Researcher: The target is a RusA-like resolvase. What is its site like?

Target sequence: MTGRMIHTFVPGTPVPQGSVDVYRGRVVSVKPPLKAWRNRIRKATLERHEGEPLDGPLTVALAFQLAPPQRPRWPLPAVKPDLDKLIRSVLDSLSTVKHKGAVVSPGVITDDARIVHITAAKAYHGTPGVMITITQTGEPAHA

Starting minibinder: SELERKVRELKRLLSKDRYDDEDVLRILYTLIEVTDLMVEEGIITKEEADAIFEEANAIGEFAYDQEEYRRFARSVRETLRELLSR

Modelled complex:
Amino acid sequence: MTGRMIHTFVPGTPVPQGSVDVYRGRVVSVKPPLKAWRNRIRKATLERHEGEPLDGPLTVALAFQLAPPQRPRWPLPAVKPDLDKLIRSVLDSLSTVKHKGAVVSPGVITDDARIVHITAAKAYHGTPGVMITITQTGEPAHA
Amino acid sequence: SELERKVRELKRLLSKDRYDDEDVLRILYTLIEVTDLMVEEGIITKEEADAIFEEANAIGEFAYDQEEYRRFARSVRETLRELLSR
Repeated sequence: MTGRMIHTFVPGTPVPQGSVDVYRGRVVSVKPPLKAWRNRIRKATLERHEGEPLDGPLTVALAFQLAPPQRPRWPLPAVKPDLDKLIRSVLDSLSTVKHKGAVVSPGVITDDARIVHITAAKAYHGTPGVMITITQTGEPAHA
Repeated sequence: SELERKVRELKRLLSKDRYDDEDVLRILYTLIEVTDLMVEEGIITKEEADAIFEEANAIGEFAYDQEEYRRFARSVRETLRELLSR
């Protein structure tokens, strides 16, 4: 049976990790819509978790809800945004971020390297967002 | 001069009481323009301009609340002050 779990729905239009902006030969990492989406995920997951970031083996399940167009080509969103880029933007939102050894952005997990299993899907839905489930299931090898 | 004009614009952007992500983006673009002009005038090298941008970009990317935005703005102000002292 499992240890700790975070389960929450984050409303909003999911934003994929996209191409970087280049300005005068420099890569600008700041993309306001992506930052806003990542911050919504970060805040929503932190509200559902107390204490230290999860620092063990993690399973992550992501169910993306995308607003349907008026005339969808298929009943499922086999269109942009790409699922892997939606996954990437969520995973970046969960991790604790450090710069020069100091935490600059808290997250619910220590590092997305802790994730050993991901399931993800996208579907049309009237309420855009992502359902996120994070489960820590392993114990340290040394007890 | 164009450099003087861009420096005044950057100083204006850095003097706000409250910031958002659009402010961070505008500060980063204007910083690029200022440092490019400084490279053209021989005040700094291209390598120095790149290093200045990389630091500001990293700090700005992770600024989410007003304390973090103000820390970003302070870092850019300190850099600008040092550059103008040359």

Modeller: The site spans loops, helix and strands, mixing lysines and arginines with exposed valines. Every structure and binding effect here is computed, not measured.

Researcher: The first trial is D21H, E33R and F53I. Binder Asp21 pairs with target Lys35, Glu33 hydrogen-bonds to target Tyr23, and Phe53 covers target Arg26, Val27 and Val28.

Modeller: It is predicted to bind far worse. His21 loses the salt bridge, Arg33 meets like-charged target Arg24, and Ile53 reaches only Arg26. Any of these could contribute.

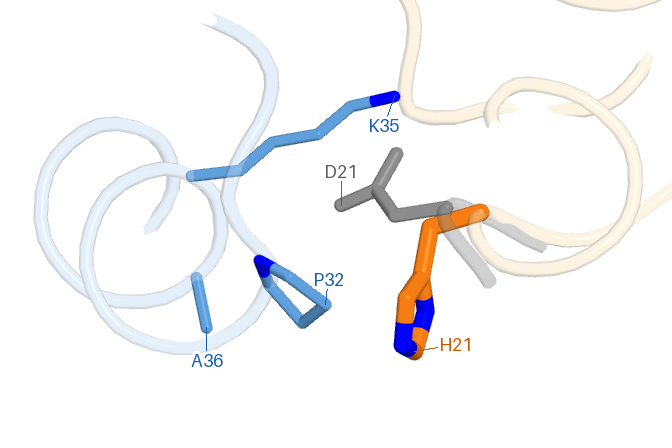
D21H near target Pro32 and Lys35, with the old side chain gray, the new orange and the target blue. Each close-up shows one of several predicted models, with close polar atoms joined by dashes; the description keeps to bonds found in a majority of the models.

Researcher: What about I32W and E55Y? Ile32 rests against target Tyr23, Arg24 and Arg26, and Glu55 pairs with target Lys100.

Modeller: This design is predicted to bind far worse. It cannot be placed reliably, so contacts offer no explanation.

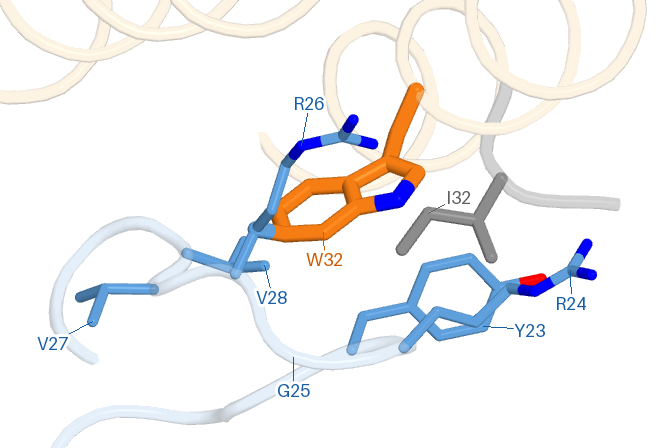
I32W near target Tyr23, Arg24 and Arg26.

Researcher: And E55D with F62Y? Glu55 has that salt bridge, while Phe62 touches target Val97.

Modeller: The pair is predicted to bind better and becomes the running best. Asp55 keeps the bridge and hydrogen-bonds to target His99, while Tyr62 adds target Val104 and Ser105. Either gain may help.

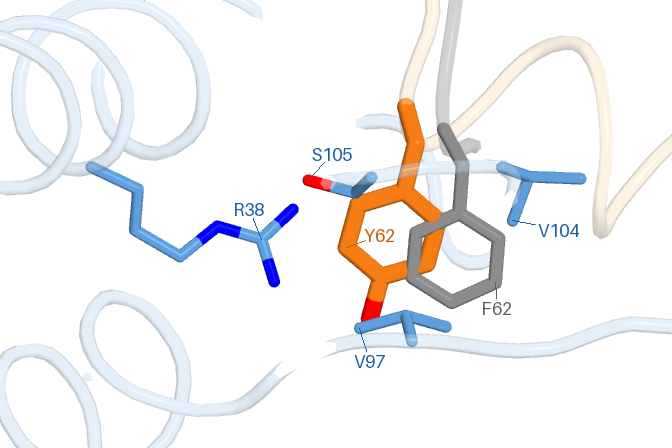
F62Y near target Val97, Val104 and Ser105.

Researcher: Next come E22Y, A58Y and I59L. Glu22 grazes target Pro32; Ala58 contacts target His99, which Ile59 only brushes.

Modeller: Predicted to bind better, this becomes the running best. Tyr22 rests on Pro32, Tyr58 adds target Val97 and a hydrogen bond to target Lys98's backbone, and Leu59 meets target His99 and Val104. Fuller packing probably helps, though no substitution is isolated.

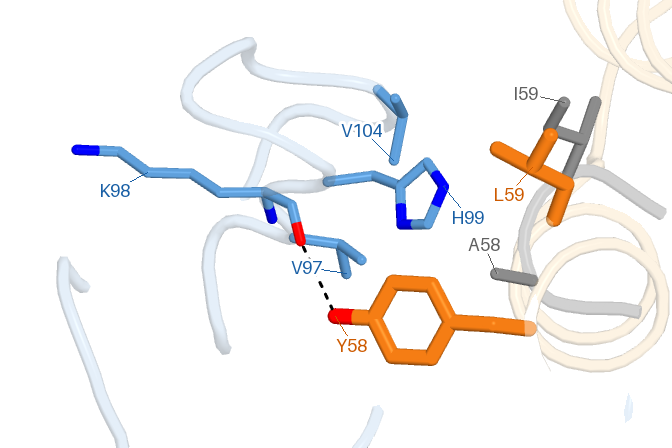
A58Y and I59L near target Val97, Lys98, His99 and Val104.

Researcher: How do Y62V and E68Q fare? Tyr62 lies against target Val97, and Glu68 skims target Arg42 and Val104 through Pro106.

Modeller: The result is predicted to bind far worse. Val62 touches Val104 instead, Gln68 has no lasting partner, and binder Asp55 loses its polar bonds. Removing the ring may loosen this patch.

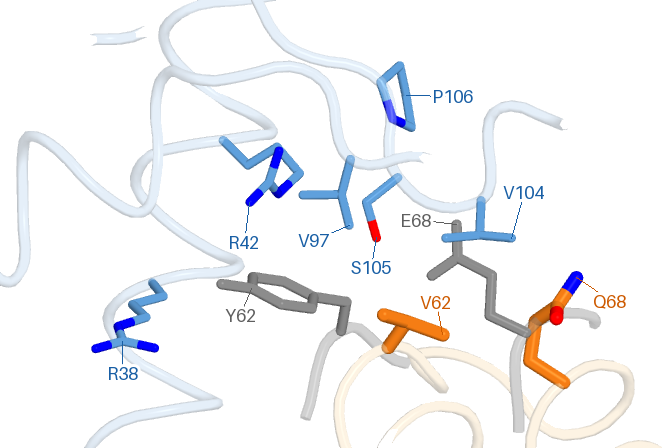
Y62V and E68Q near target Arg42, Val97 and Val104.

Researcher: What of D55L and E68V? Asp55 bonds to target His99 and Lys100; Glu68 has only those glancing contacts.

Modeller: That version is predicted to bind worse. Leu55 leans on His99, and Val68 grazes target Val104. Leucine cannot replace the acid's hydrogen bond or salt bridge, a plausible cost.

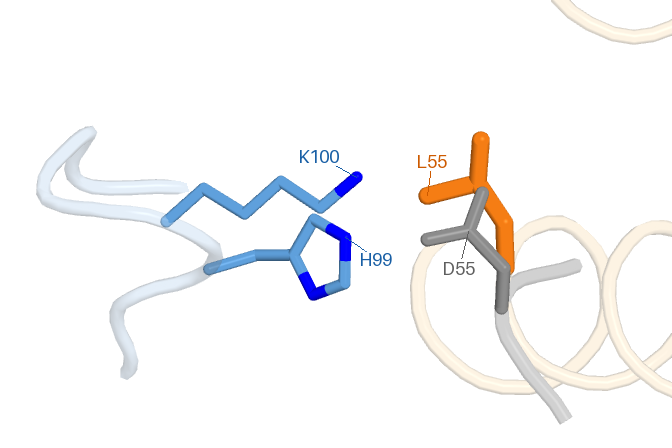
D55L near target His99 and Lys100.

Researcher: Take E33Y and F53W. Glu33 bonds to target Tyr23, and Phe53 covers target Arg26 through Val28.

Modeller: Predicted binding is about the same, so neither is kept. Tyr33 trades Tyr23 for target Arg24, while Trp53 preserves the packing and bonds to target Val27's backbone. Gains and losses may cancel.

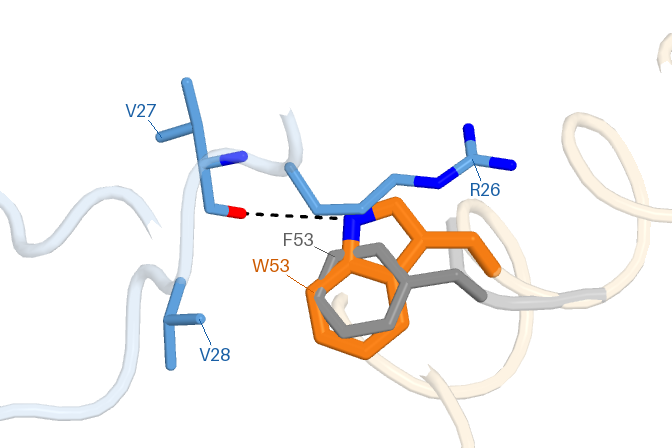
F53W near target Arg26, Val27 and Val28.

Researcher: And Y22D with L25N? Both old residues touch target Pro32, and Leu25 also meets target Val30.

Modeller: With these, the design is predicted to bind worse. Asp22 scarcely reaches Pro32, and Asn25 leaves it, bonding to Val30's backbone. Proline's nonpolar ring probably prefers the larger, greasier neighbours.

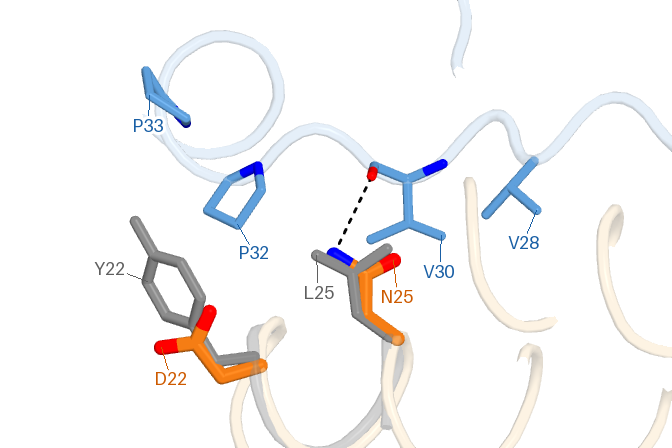
L25N and Y22D near target Val30 and Pro32.

Researcher: Consider D50N, Y58A and Y62Q. Asp50 pairs with target Arg26, Tyr58 engages target Val97 through His99, and Tyr62 shares Val97.

Modeller: The combination is predicted to bind far worse. Asn50 offers Arg26 only a hydrogen bond, and Ala58 retains only His99, although Gln62 adds target Val104 and Ser105. Lost charge and aromatic surface may outweigh those additions.

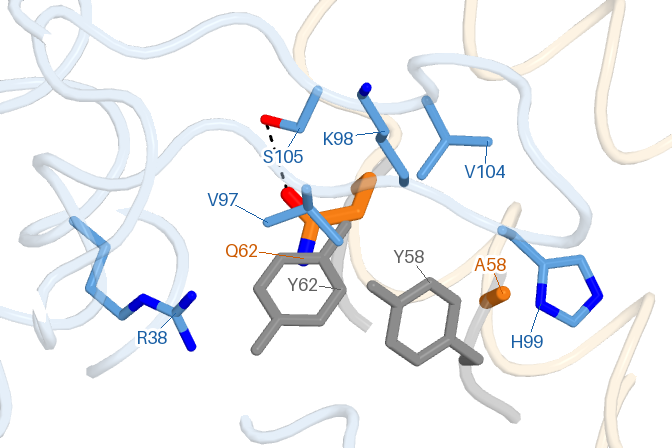
Y62Q and Y58A near target Val97, His99 and Ser105.

Researcher: What happens with Y22T and E61S? Tyr22 covers target Pro32; Glu61 touches target Ser29 and pairs with target Arg38.

Modeller: It is predicted to bind worse. Thr22 has no stable contact, and Ser61 loses the salt bridge, merely brushing the target. Both side chains may be too short.

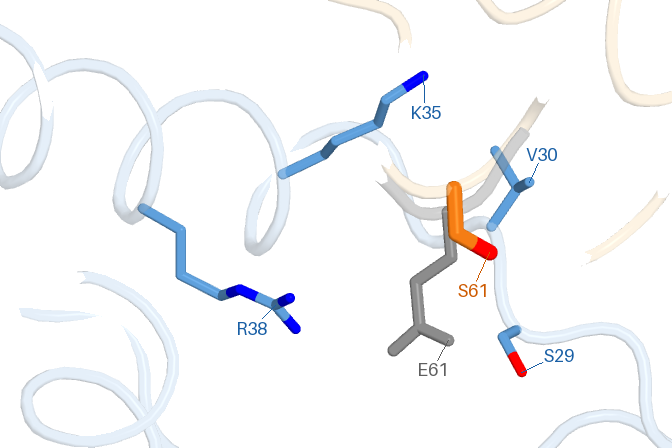
E61S near target Ser29 and Arg38.

Researcher: How about Y58I and E61M, replacing the ring on target Val97 through His99 and that same acid?

Modeller: Little changes in predicted binding, and the running best stays. Ile58 keeps only His99, while Met61 lies against target Ser29 and Val30. New packing may compensate, so the Arg38 bridge seems dispensable here.

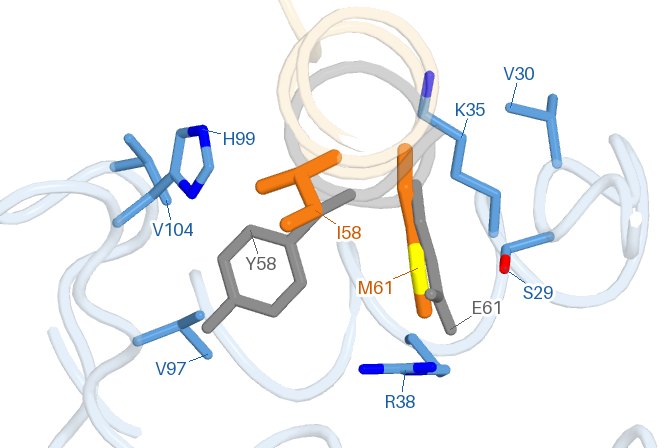
E61M and Y58I near target Ser29, Val30 and His99.

Researcher: Now G60W and Y64D. Gly60's backbone bonds to target Lys35, and Tyr64 spans target Lys35, Arg38, Asn39, Arg42 and Ser105.

Modeller: This pair is predicted to bind worse. Asp64 retains only Asn39, despite the positive charges nearby. Trp60 reaches target Val30, Pro32 and Lys35, but binder Val24, Leu25 and Leu28 all lose Val30, suggesting that its bulk displaces them.

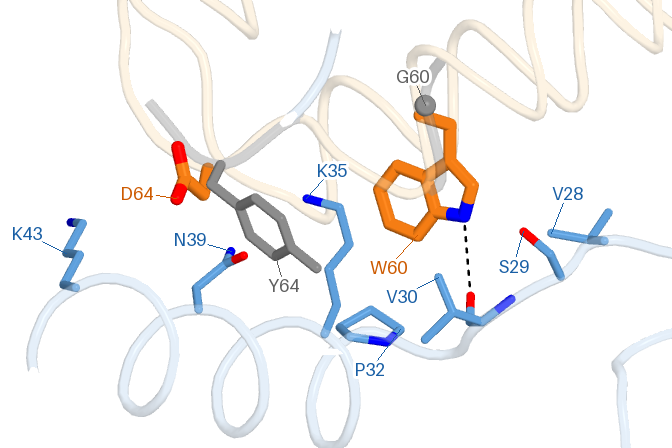
Y64D and G60W near target Val30, Lys35 and Asn39.

Researcher: And Y22L, D36Y and F53W? Tyr22 touches target Pro32, Asp36 bridges target Arg24 and Arg26, and Phe53 covers target Arg26 through Val28.

Modeller: The design is predicted to bind about equally well and is not adopted. Leu22 leaves Pro32, and Tyr36 exchanges salt bridges for packing against Arg24. Trp53 again bonds to target Val27's backbone, perhaps offsetting this.

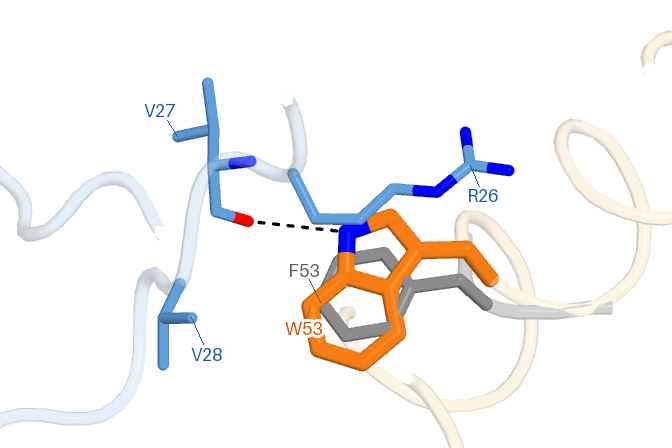
F53W beside target Arg26, Val27 and Val28.

Researcher: What about Y29S, N57G and Y62F? Tyr29 contacts target Tyr23 and Val28, Asn57 hydrogen-bonds to target Val27 and Ser29, and Tyr62 meets target Val97.

Modeller: Together they give a design predicted to bind far worse. Binder Ser29 keeps only Tyr23, and Gly57 loses its partners, while Phe62 adds target Val104 and Ser105. Glycine is a plausible culprit, since it removes hydrogen bonds and tends to destabilize helices.

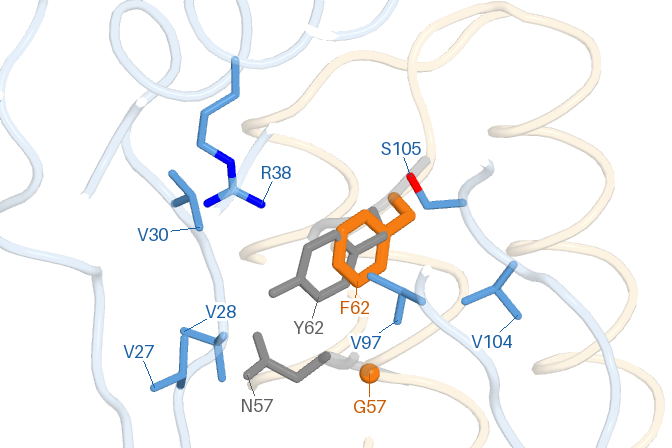
Y62F and N57G near target Val27, Val28 and Val97.

Researcher: Then Y22L, Y62F and Y64W? These tyrosines lie, respectively, on target Pro32, target Val97, and mainly the target helix from Lys35 to Arg42.

Modeller: That set is predicted to bind worse. Leu22 hardly meets Pro32, and Phe62 keeps Val97. Trp64 leaves target Lys35 and Arg38, reaching target Lys43, Leu46 and Pro106. That shift may matter, but is not isolated.

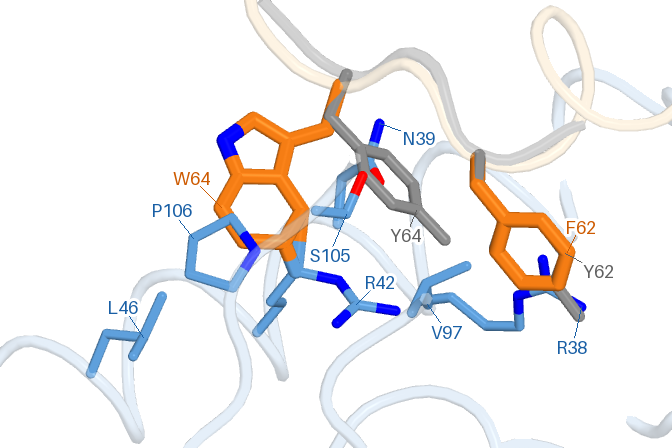
Y64W and Y62F near target Arg42, Leu46 and Val97.

Researcher: And Y29K with D65T? Tyr29 touches target Tyr23 and Val28; Asp65, in a binder loop, has no regular partner.

Modeller: This is predicted to bind better and becomes the running best. Lys29 keeps Tyr23, Thr65 grazes target Arg42, and binder Glu33 gains target Arg24. These small changes do not clearly explain the improvement.

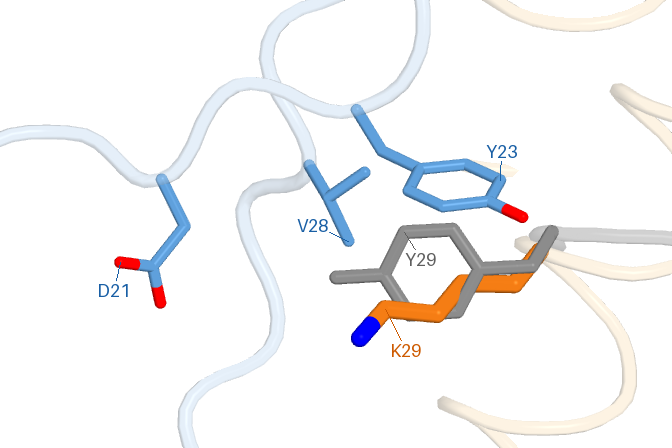
Y29K near target Asp21, Tyr23 and Val28.

Researcher: Which design is best overall?

Modeller: That one, carrying E22Y, Y29K, E55D, A58Y, I59L, F62Y and D65T. It is predicted to bind far better than the start, with a confidently modelled interface.

Final sequence: SELERKVRELKRLLSKDRYDDYDVLRILKTLIEVTDLMVEEGIITKEEADAIFEDANYLGEYAYTQEEYRRFARSVRETLRELLSR

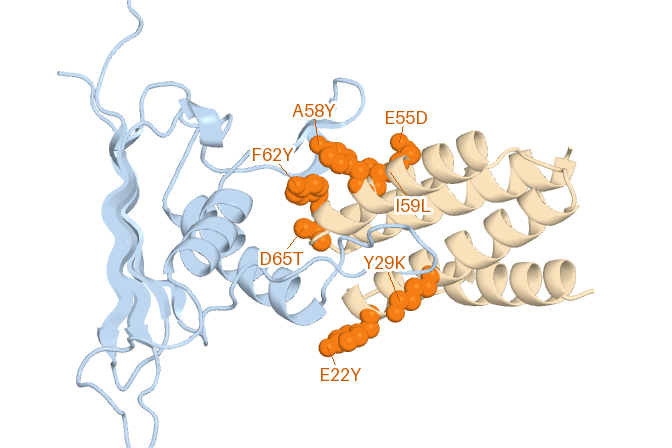
The final complex, with the target pale blue, the binder pale orange and substituted side chains as orange spheres.

Researcher: What does this target want from a binder?

Modeller: The predictions favor acids at binder positions 21, 50 and 55, facing target Lys35, Arg26 and Lys100. They favor nonpolar packing from binder Leu25, Ile32 and an aromatic at 53, with Asn57 bonding to the target loop's backbone. Tyrosines suit binder positions 22, 58, 62 and 64, covering target Pro32, the Val97 strand and the basic helix.

Substitutions came in groups, so individual preferences are inferences, and binder positions 36 and 61 appear more flexible. The predictions argue against positive charge at binder position 33, tryptophan at 32 or 60, glycine at 57, and small replacements for the interface rings.